# Designing a nanobody against bacterial CheD

A surface that mixes charge with nonpolar patches is awkward to bind: a partner must cover the greasy side chains without stranding charged groups away from water. The site considered here, on the probable chemoreceptor glutamine deamidase CheD, is of this kind, with a helix rich in glutamate and leucine beside strands bearing phenylalanine and valine. Nothing here has been measured, and all structures and effects on binding are a model's predictions.

Target sequence: MAKQSINGESATAPCSGDRSKFYLHPGQLFVSPESCAVTTILGSCVSVCLWDPLTEIGGINHFLLPMDVGDDQASLRFGNHAVRELIEEILGLGAEQMRLRAKLFGGACVLEAFRSRENHLGTKNVQIAREVLQAADIPIVGHDVGGDRGRKLIFHTDNGSAWIKQL

Starting nanobody (VHH): QVQLVESGGGLVQAGGSLRLSCAASGFSSSIYGIAWYRQAPGKEREWVAAIQVRYGYTKYADSVKGRFTISRDNAKNTVYLQMNSLKPEDTAVYYCYVYSGGRYWGQGTQVTVSA

Modelled complex:
Amino acid sequence: MAKQSINGESATAPCSGDRSKFYLHPGQLFVSPESCAVTTILGSCVSVCLWDPLTEIGGINHFLLPMDVGDDQASLRFGNHAVRELIEEILGLGAEQMRLRAKLFGGACVLEAFRSRENHLGTKNVQIAREVLQAADIPIVGHDVGGDRGRKLIFHTDNGSAWIKQL
Amino acid sequence: QVQLVESGGGLVQAGGSLRLSCAASGFSSSIYGIAWYRQAPGKEREWVAAIQVRYGYTKYADSVKGRFTISRDNAKNTVYLQMNSLKPEDTAVYYCYVYSGGRYWGQGTQVTVSA
Repeated sequence: MAKQSINGESATAPCSGDRSKFYLHPGQLFVSPESCAVTTILGSCVSVCLWDPLTEIGGINHFLLPMDVGDDQASLRFGNHAVRELIEEILGLGAEQMRLRAKLFGGACVLEAFRSRENHLGTKNVQIAREVLQAADIPIVGHDVGGDRGRKLIFHTDNGSAWIKQL
Repeated sequence: QVQLVESGGGLVQAGGSLRLSCAASGFSSSIYGIAWYRQAPGKEREWVAAIQVRYGYTKYADSVKGRFTISRDNAKNTVYLQMNSLKPEDTAVYYCYVYSGGRYWGQGTQVTVSA
């Protein structure tokens, strides 16, 4: 049974309308001035979804590892860099920081051997996303994180609608 | 030495056309978004148009939709704003805006549209 809405106010399946469609792969970042419906599949990886409701400019990433030191700082595979870059790209197209809203998805522990660990990779990924968003004063207005099942996410960049199906 | 140099501004009669150019140099490899802004005397700087570099998606302010076209020539590393059917209310200083590891603004080019 699929979970349909993350804002806590709707359970209906997504209606993508005339939005362009985009499939987001791990390690990618996508920001659009146009209305787009973005699909991605999440296990221990995390997607941060951001949008400015007034300009309807939004974006989404899909990062794999939390790493905040010692690695390639330009890599979108790492949450500390990927979330900062997502914020900067959205602002660079004309969005305003004080209007940005966030939703946060993923961070499961799908490998049985690690499910008893309190601080598994998924938890670490969720935590780094929360830290970067908090430092930027961007409210998280919806989330579906953790657990032991993967997720299919569909995000609408213009209005922030998000739909989740657990896999 | 990152530089943005606008050109193509000038005086034009209502109904006319101008093409603004923004030549970018000194950027590394990460140009994510390119936009044009404008600022009329006594007003706040306002967003006019943007182009997303990776896939070429565009968006326009309602006041210019259908009259202005933003484009990019990757071979020349140049961004253009084609402005058709110009109106006196389009009179402003036009600024190129580029994101590449930070925010960069050009010096601006004056566009004056006479009645």

Residues are numbered sequentially along each chain, not by an antibody scheme. Mutations are always in the binder, and the residues they touch are the target's. Each step is compared with the working design, the best so far.

Step 1. S100E replaces a CDR3 serine whose contacts are unknown, since the starting nanobody has no reliable placement on CheD. The result is a large predicted gain, and the mutant becomes the working design. The complex is now well defined, yet the new glutamate only grazes target Glu88, a like charge, so its contacts do not explain the improvement.

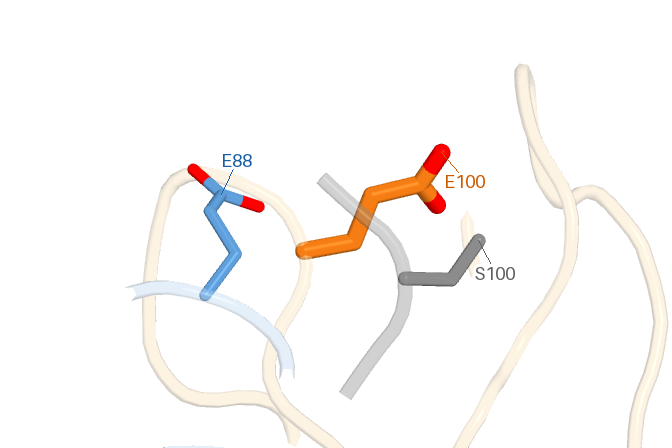
S100E near target Glu88, with the old binder laid onto the new pose; in close-ups, old side chains are gray, new ones orange and target residues blue. Each close-up shows one of several predicted models, with close polar atoms joined by dashes; the text goes by what most predictions agree on, which may be fewer bonds.

Step 2. R54F puts an aromatic ring in place of a CDR2 arginine that forms a salt bridge with Glu89 on the target helix. The predicted effect is strongly negative, and Arg54 stays. The model can no longer place the binder with confidence, probably because phenylalanine offers the carboxylate neither charge nor hydrogen bonds.

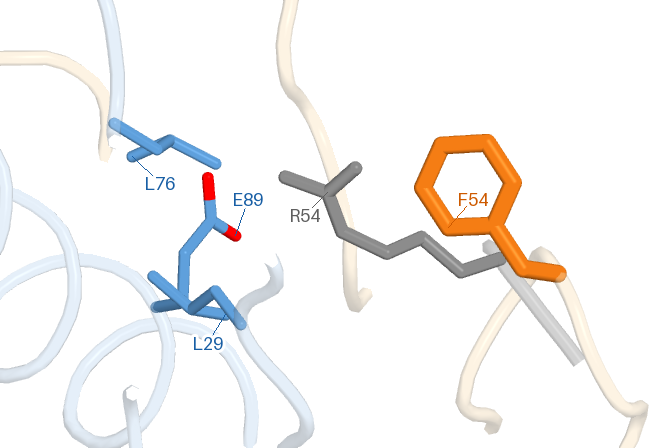
R54F with target Leu29, Leu76 and Glu89.

Step 3. Q52S shortens a CDR2 glutamine that hydrogen-bonds to the backbone of target Val31 and packs against Val31 and Leu93. A large predicted loss follows, so the mutation is dropped. No dependable pose remains. Serine is polar too, but likely too short to reach the strand or fill the space.

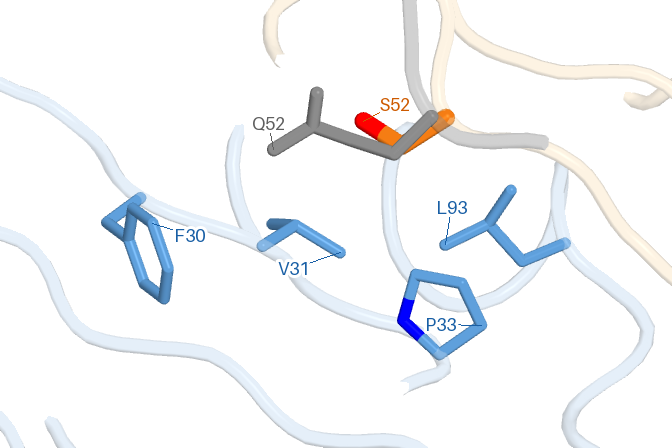
Q52S with target Phe30, Val31, Pro33 and Leu93.

Step 4. I34V, K59N and Y97N are made together. In CDR1, Ile34 brushes target Gly92 and Leu93. In CDR2, Lys59 rests on Pro33 and hydrogen-bonds to the Thr55 backbone, while in CDR3, Tyr97 bonds to the Leu91 backbone and covers Gly92. The set brings a large predicted loss and is discarded. The pose becomes uncertain; shortening two hydrogen-bonding side chains may be responsible, but the effects cannot be separated.

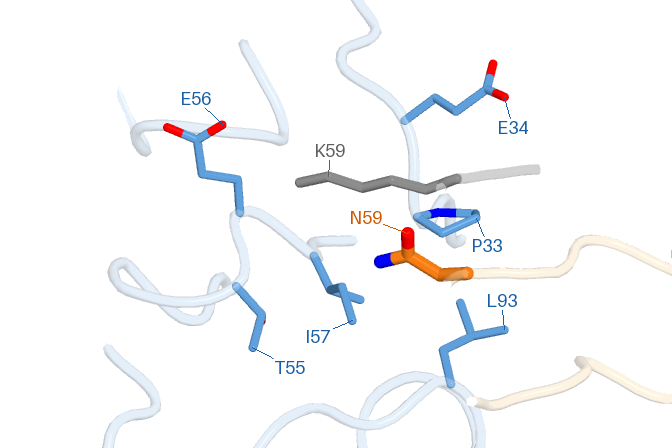
K59N with target Pro33, Glu34 and Thr55.

Step 5. Y99K swaps a CDR3 tyrosine, lying against target Glu88 and Leu91, for lysine. The predicted effect is sharply negative, and the tyrosine is kept. The mutant has no convincing placement, which suggests that a flexible cation cannot replace a broad ring on this part of the helix.

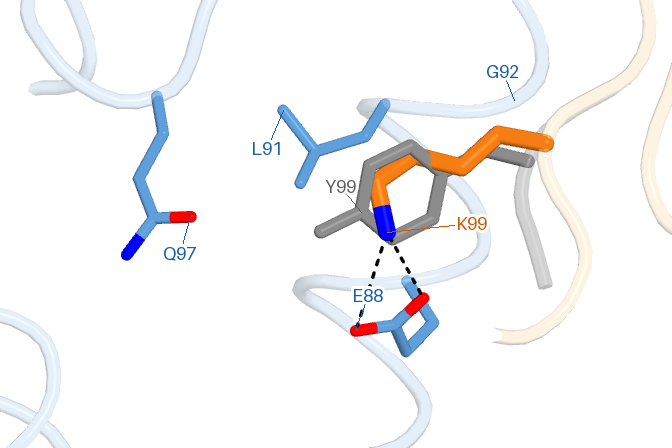
Y99K with target Glu88, Leu91 and Gly92.

Step 6. I51Y, Y55V and T58N all alter CDR2. Ile51 lightly touches target Leu93, Tyr55 packs against Phe22 and Phe30, and Thr58 skims Pro33 and Glu34. Together they give a large predicted loss and are set aside. The binder's position is unresolved. Removing the ring from the two phenylalanines is one possible cause, and added bulk at position 51 another.

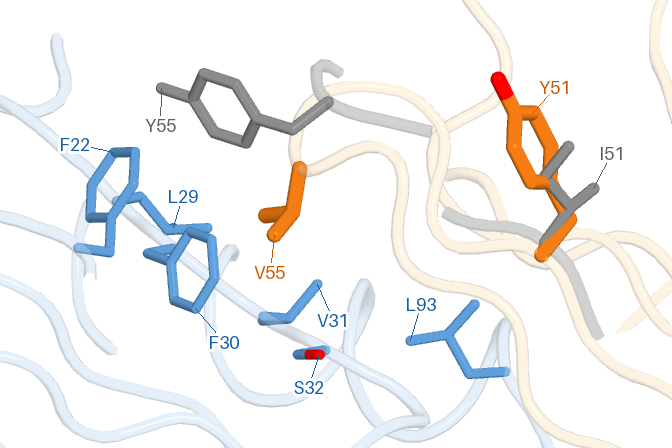
Y55V and I51Y laid onto the earlier pose, with target Phe22, Phe30 and Leu93.

Step 7. Y57I changes a CDR2 tyrosine that spreads over target Ser20, Phe30, Pro33, Glu34 and Cys36. This yields a predicted gain and is carried forward. Isoleucine keeps Phe30, Pro33 and Glu34, gives up Ser20 and Cys36, and reaches Phe22. A compact, branched side chain seems to suit this largely nonpolar patch better.

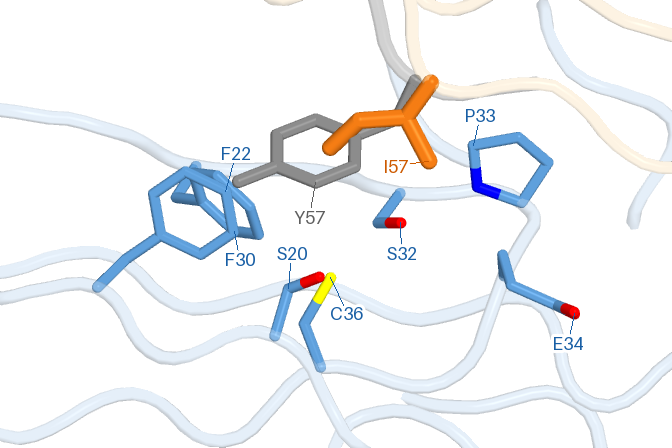
Y57I with target Ser20, Phe22, Phe30, Pro33, Glu34 and Cys36.

Step 8. Q52S, Y55N and Y99K replace the glutamine on target Val31 and Pro33, the tyrosine on Phe22 and Phe30, and the tyrosine on Glu88 and Leu91. The predicted loss is large, and none is retained. No trustworthy complex emerges. Q52S and Y99K were each unfavorable alone, so little can be inferred about Asn55.

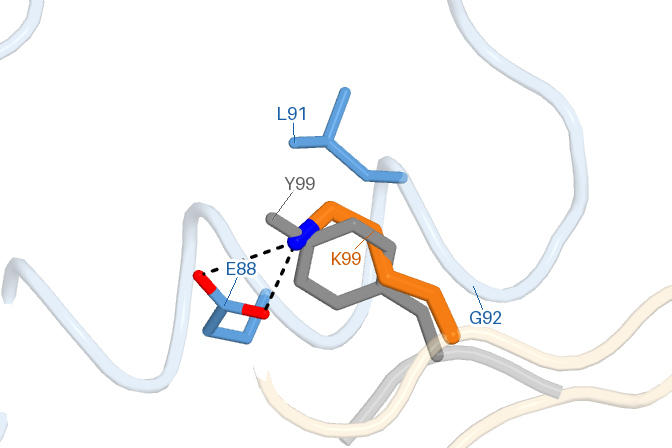
Y99K, one of the three mutations, with target Glu88, Leu91 and Gly92.

Step 9. Y99K is tried alone with Ile57 in place, again removing the ring from target Glu88 and Leu91. The predicted effect is strongly negative, leaving the working design unchanged. This time a pose survives, with lysine touching both residues and forming a salt bridge to Glu88. However, binder Tyr97 loses its hydrogen bond to Leu91, and binder Arg103 its salt bridge to Glu96. The ring may help seat the rest of CDR3.

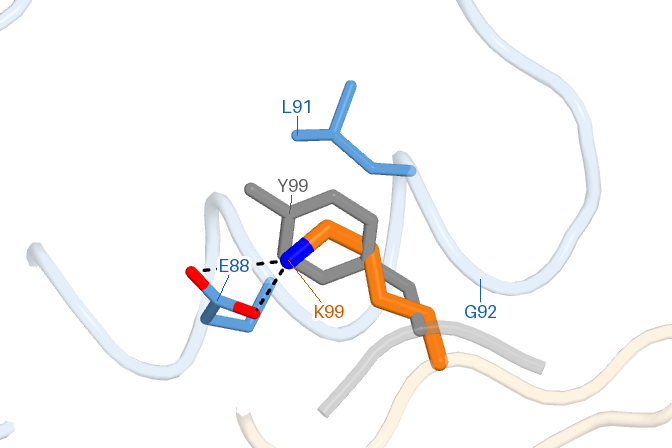
Y99K with target Glu88, Leu91 and Gly92.

Step 10. G33P stiffens CDR1 at a glycine that makes only faint contact with target Glu89, Gly92 and Leu93. It produces a large predicted loss and is not adopted. The binder cannot be placed reliably, perhaps because the loop, with these neighboring residues, does not accommodate proline's restricted backbone.

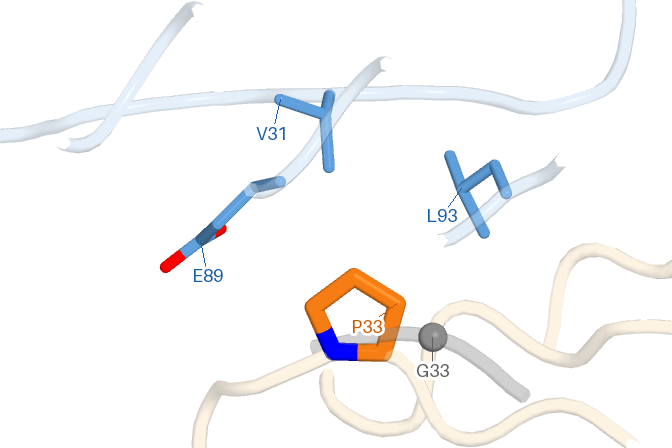
G33P with target Val31, Glu89 and Leu93.

Step 11. Q52W, Y55F and Y99K enlarge the residue bonded to target Val31, remove the hydroxyl from the ring on Phe22 and Phe30, and replace the ring on Glu88 and Leu91. The combination is dropped after a large predicted loss. Its pose is undefined. Tryptophan may crowd the strand, but Y99K alone could account for the result.

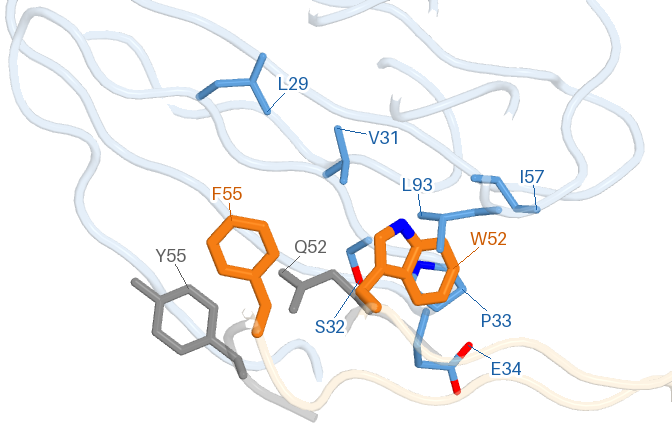
Q52W and Y55F laid onto the earlier pose, with target Leu29, Val31, Pro33 and Leu93.

Step 12. A50G deletes a CDR2 methyl group that sits against target Leu93. The predicted effect is heavily negative, so alanine stays. The model finds no firm placement. Glycine probably leaves a gap beside the leucine and may also loosen the binder's backbone.

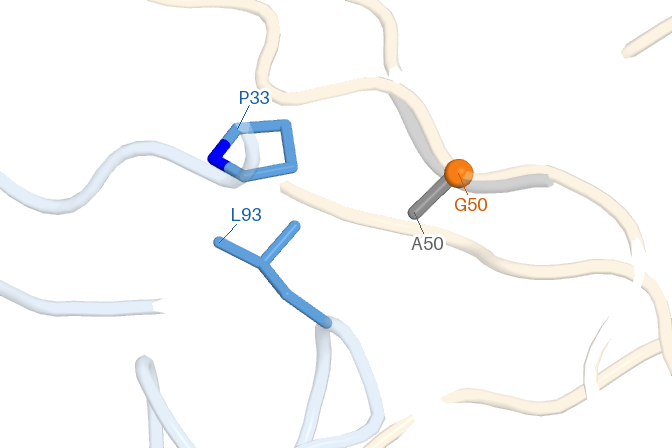
A50G laid onto the earlier pose, with target Pro33 and Leu93.

Step 13. Y97W enlarges the CDR3 ring that covers target Gly92 and hydrogen-bonds to the Leu91 backbone. A large predicted loss rules it out. Tryptophan packs against Glu88 and Gly92 but lacks that bond. Binder Tyr32, Tyr37 and Trp47 gain contacts, while Ile57 leaves Phe30, Tyr99 leaves Leu91 and Gly101 loses its backbone bond to Glu88. The bigger ring appears to shift the whole binder into a poorer fit.

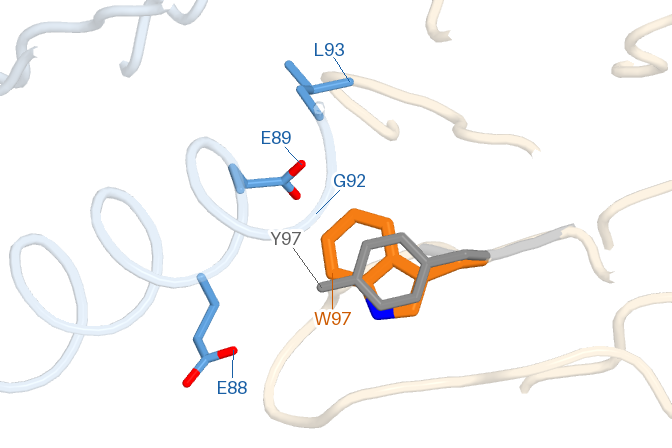
Y97W with target Glu88, Glu89, Gly92 and Leu93, the old binder laid onto the new pose.

Step 14. R103D reverses the charge of a CDR3 arginine paired with target Glu96. The outcome is a predicted loss, and arginine remains. Aspartate makes no lasting contact, as expected from repulsion between carboxylates. Binder Tyr97 also loses its bond to Leu91, and new contacts from binder Lys59 to Pro33 and Glu34 do not compensate.

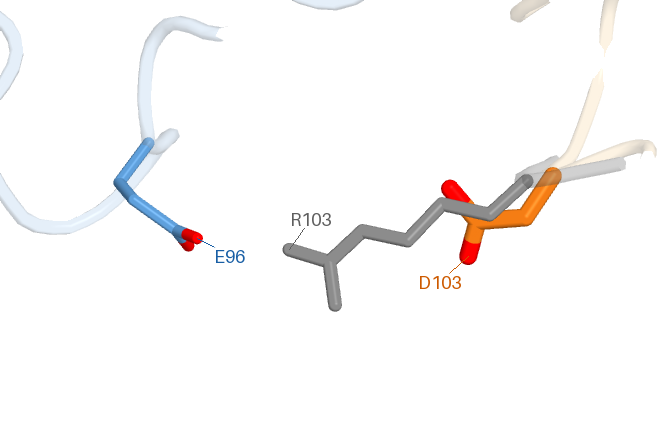
R103D with target Glu96.

Step 15. S30P, Y32K and G33P remodel CDR1. Ser30 grazes target Glu89, Tyr32 packs against it and bonds to it through the binder's backbone, and Gly33 skims Glu89, Gly92 and Leu93. The predicted effect is positive, and all three enter the working design. Lys32 forms salt bridges with Glu85 and Glu88, binder Pro33 packs against Glu89 and Leu93, and Pro30 has no stable partner. Binder Arg54 picks up Leu29 and regains its salt bridge to Glu89, though Ile57 leaves Phe22. Since G33P alone was unfavorable, proline evidently depends on its new neighbors. Charge pairing and a stiffer loop may both help, but no single mutation can take the credit.

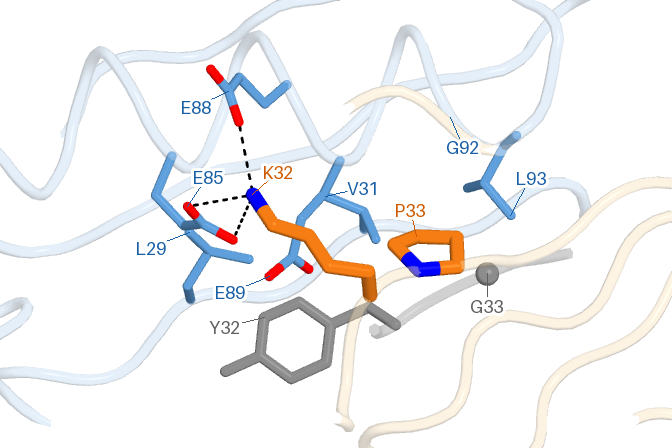
Y32K and G33P with target Glu85, Glu88, Glu89 and Leu93.

Step 16. I34V, Y55L and K59R are tried together. Ile34 just reaches target Gly92, Tyr55 lies on Phe22 and Phe30, and Lys59 bonds to the Pro33 and Thr55 backbones while packing against Pro33 and Glu34. They cause a large predicted loss and are dropped. Val34 has no steady contact, Leu55 still meets both phenylalanines, and Arg59 packs against target Pro33, Thr55 and Ile57 without either hydrogen bond. Binder Trp47, Arg54 and Ile57 each lose a contact too. The missing backbone bonds are a plausible cause, though not an isolated one.

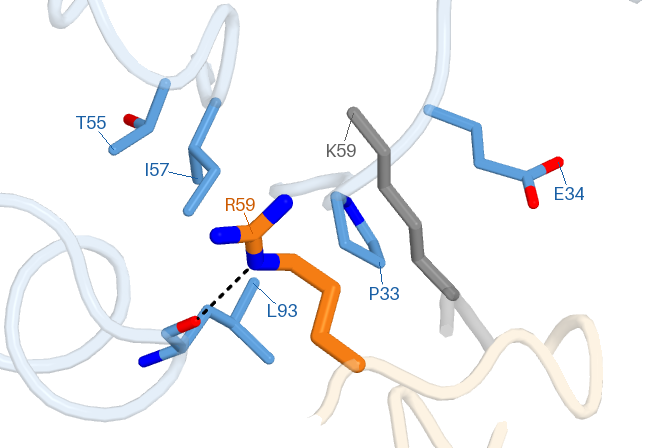
K59R with target Pro33, Glu34, Thr55 and Ile57.

Step 17. R103K exchanges the arginine paired with target Glu96 for another cation. The predicted effect is neutral, and the working design keeps arginine. Lysine preserves the salt bridge, and binder Pro33 adds a contact with Gly92. Taken with R103D, this suggests that charge matters more here than shape.

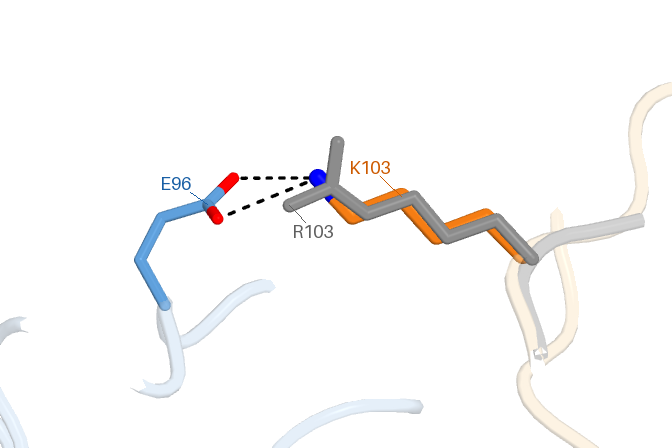
R103K with target Glu96.

The best design is the one from step 15, carrying S30P, Y32K, G33P, Y57I and S100E. It has a confidently modelled interface and a large predicted gain over the start.

Final sequence: QVQLVESGGGLVQAGGSLRLSCAASGFSSPIKPIAWYRQAPGKEREWVAAIQVRYGITKYADSVKGRFTISRDNAKNTVYLQMNSLKPEDTAVYYCYVYEGGRYWGQGTQVTVSA

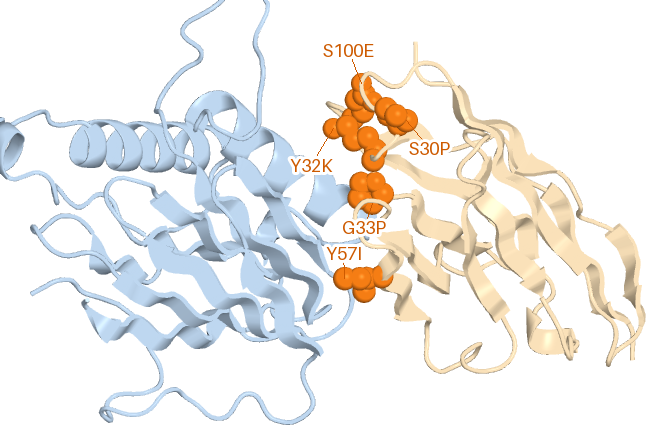
The final complex, with the target pale blue, the binder pale orange and side chains that differ from the start as orange spheres.

The predictions favor a binder that meets CheD's glutamates with well-placed cations: Arg54 for Glu89, arginine or lysine at 103 for Glu96, and Lys32, within its remodelled loop, for Glu85 and Glu88. They also favor keeping Glu100, for reasons the contacts leave unclear.

The nonpolar surface calls for a close fit. Binder Ala50 and Pro33 sit against target Leu93, Ile57 covers Phe30 and Pro33, and Tyr99 lies on Glu88 and Leu91. Target backbone groups are met by binder Gln52 at Val31, Tyr97 at Leu91, Lys59 at Pro33 and Thr55, and framework Trp47 at Leu93. Binder Tyr55, on Phe22 and Phe30, and Lys59 look worth keeping, although neither was changed alone.

The predictions argue against shrinking binder positions 50 or 52, enlarging 97, removing the cation at 54, placing an acid at 103, or introducing proline at 33 by itself. They also disfavor trading the ring at 99 for lysine, even where that adds a salt bridge.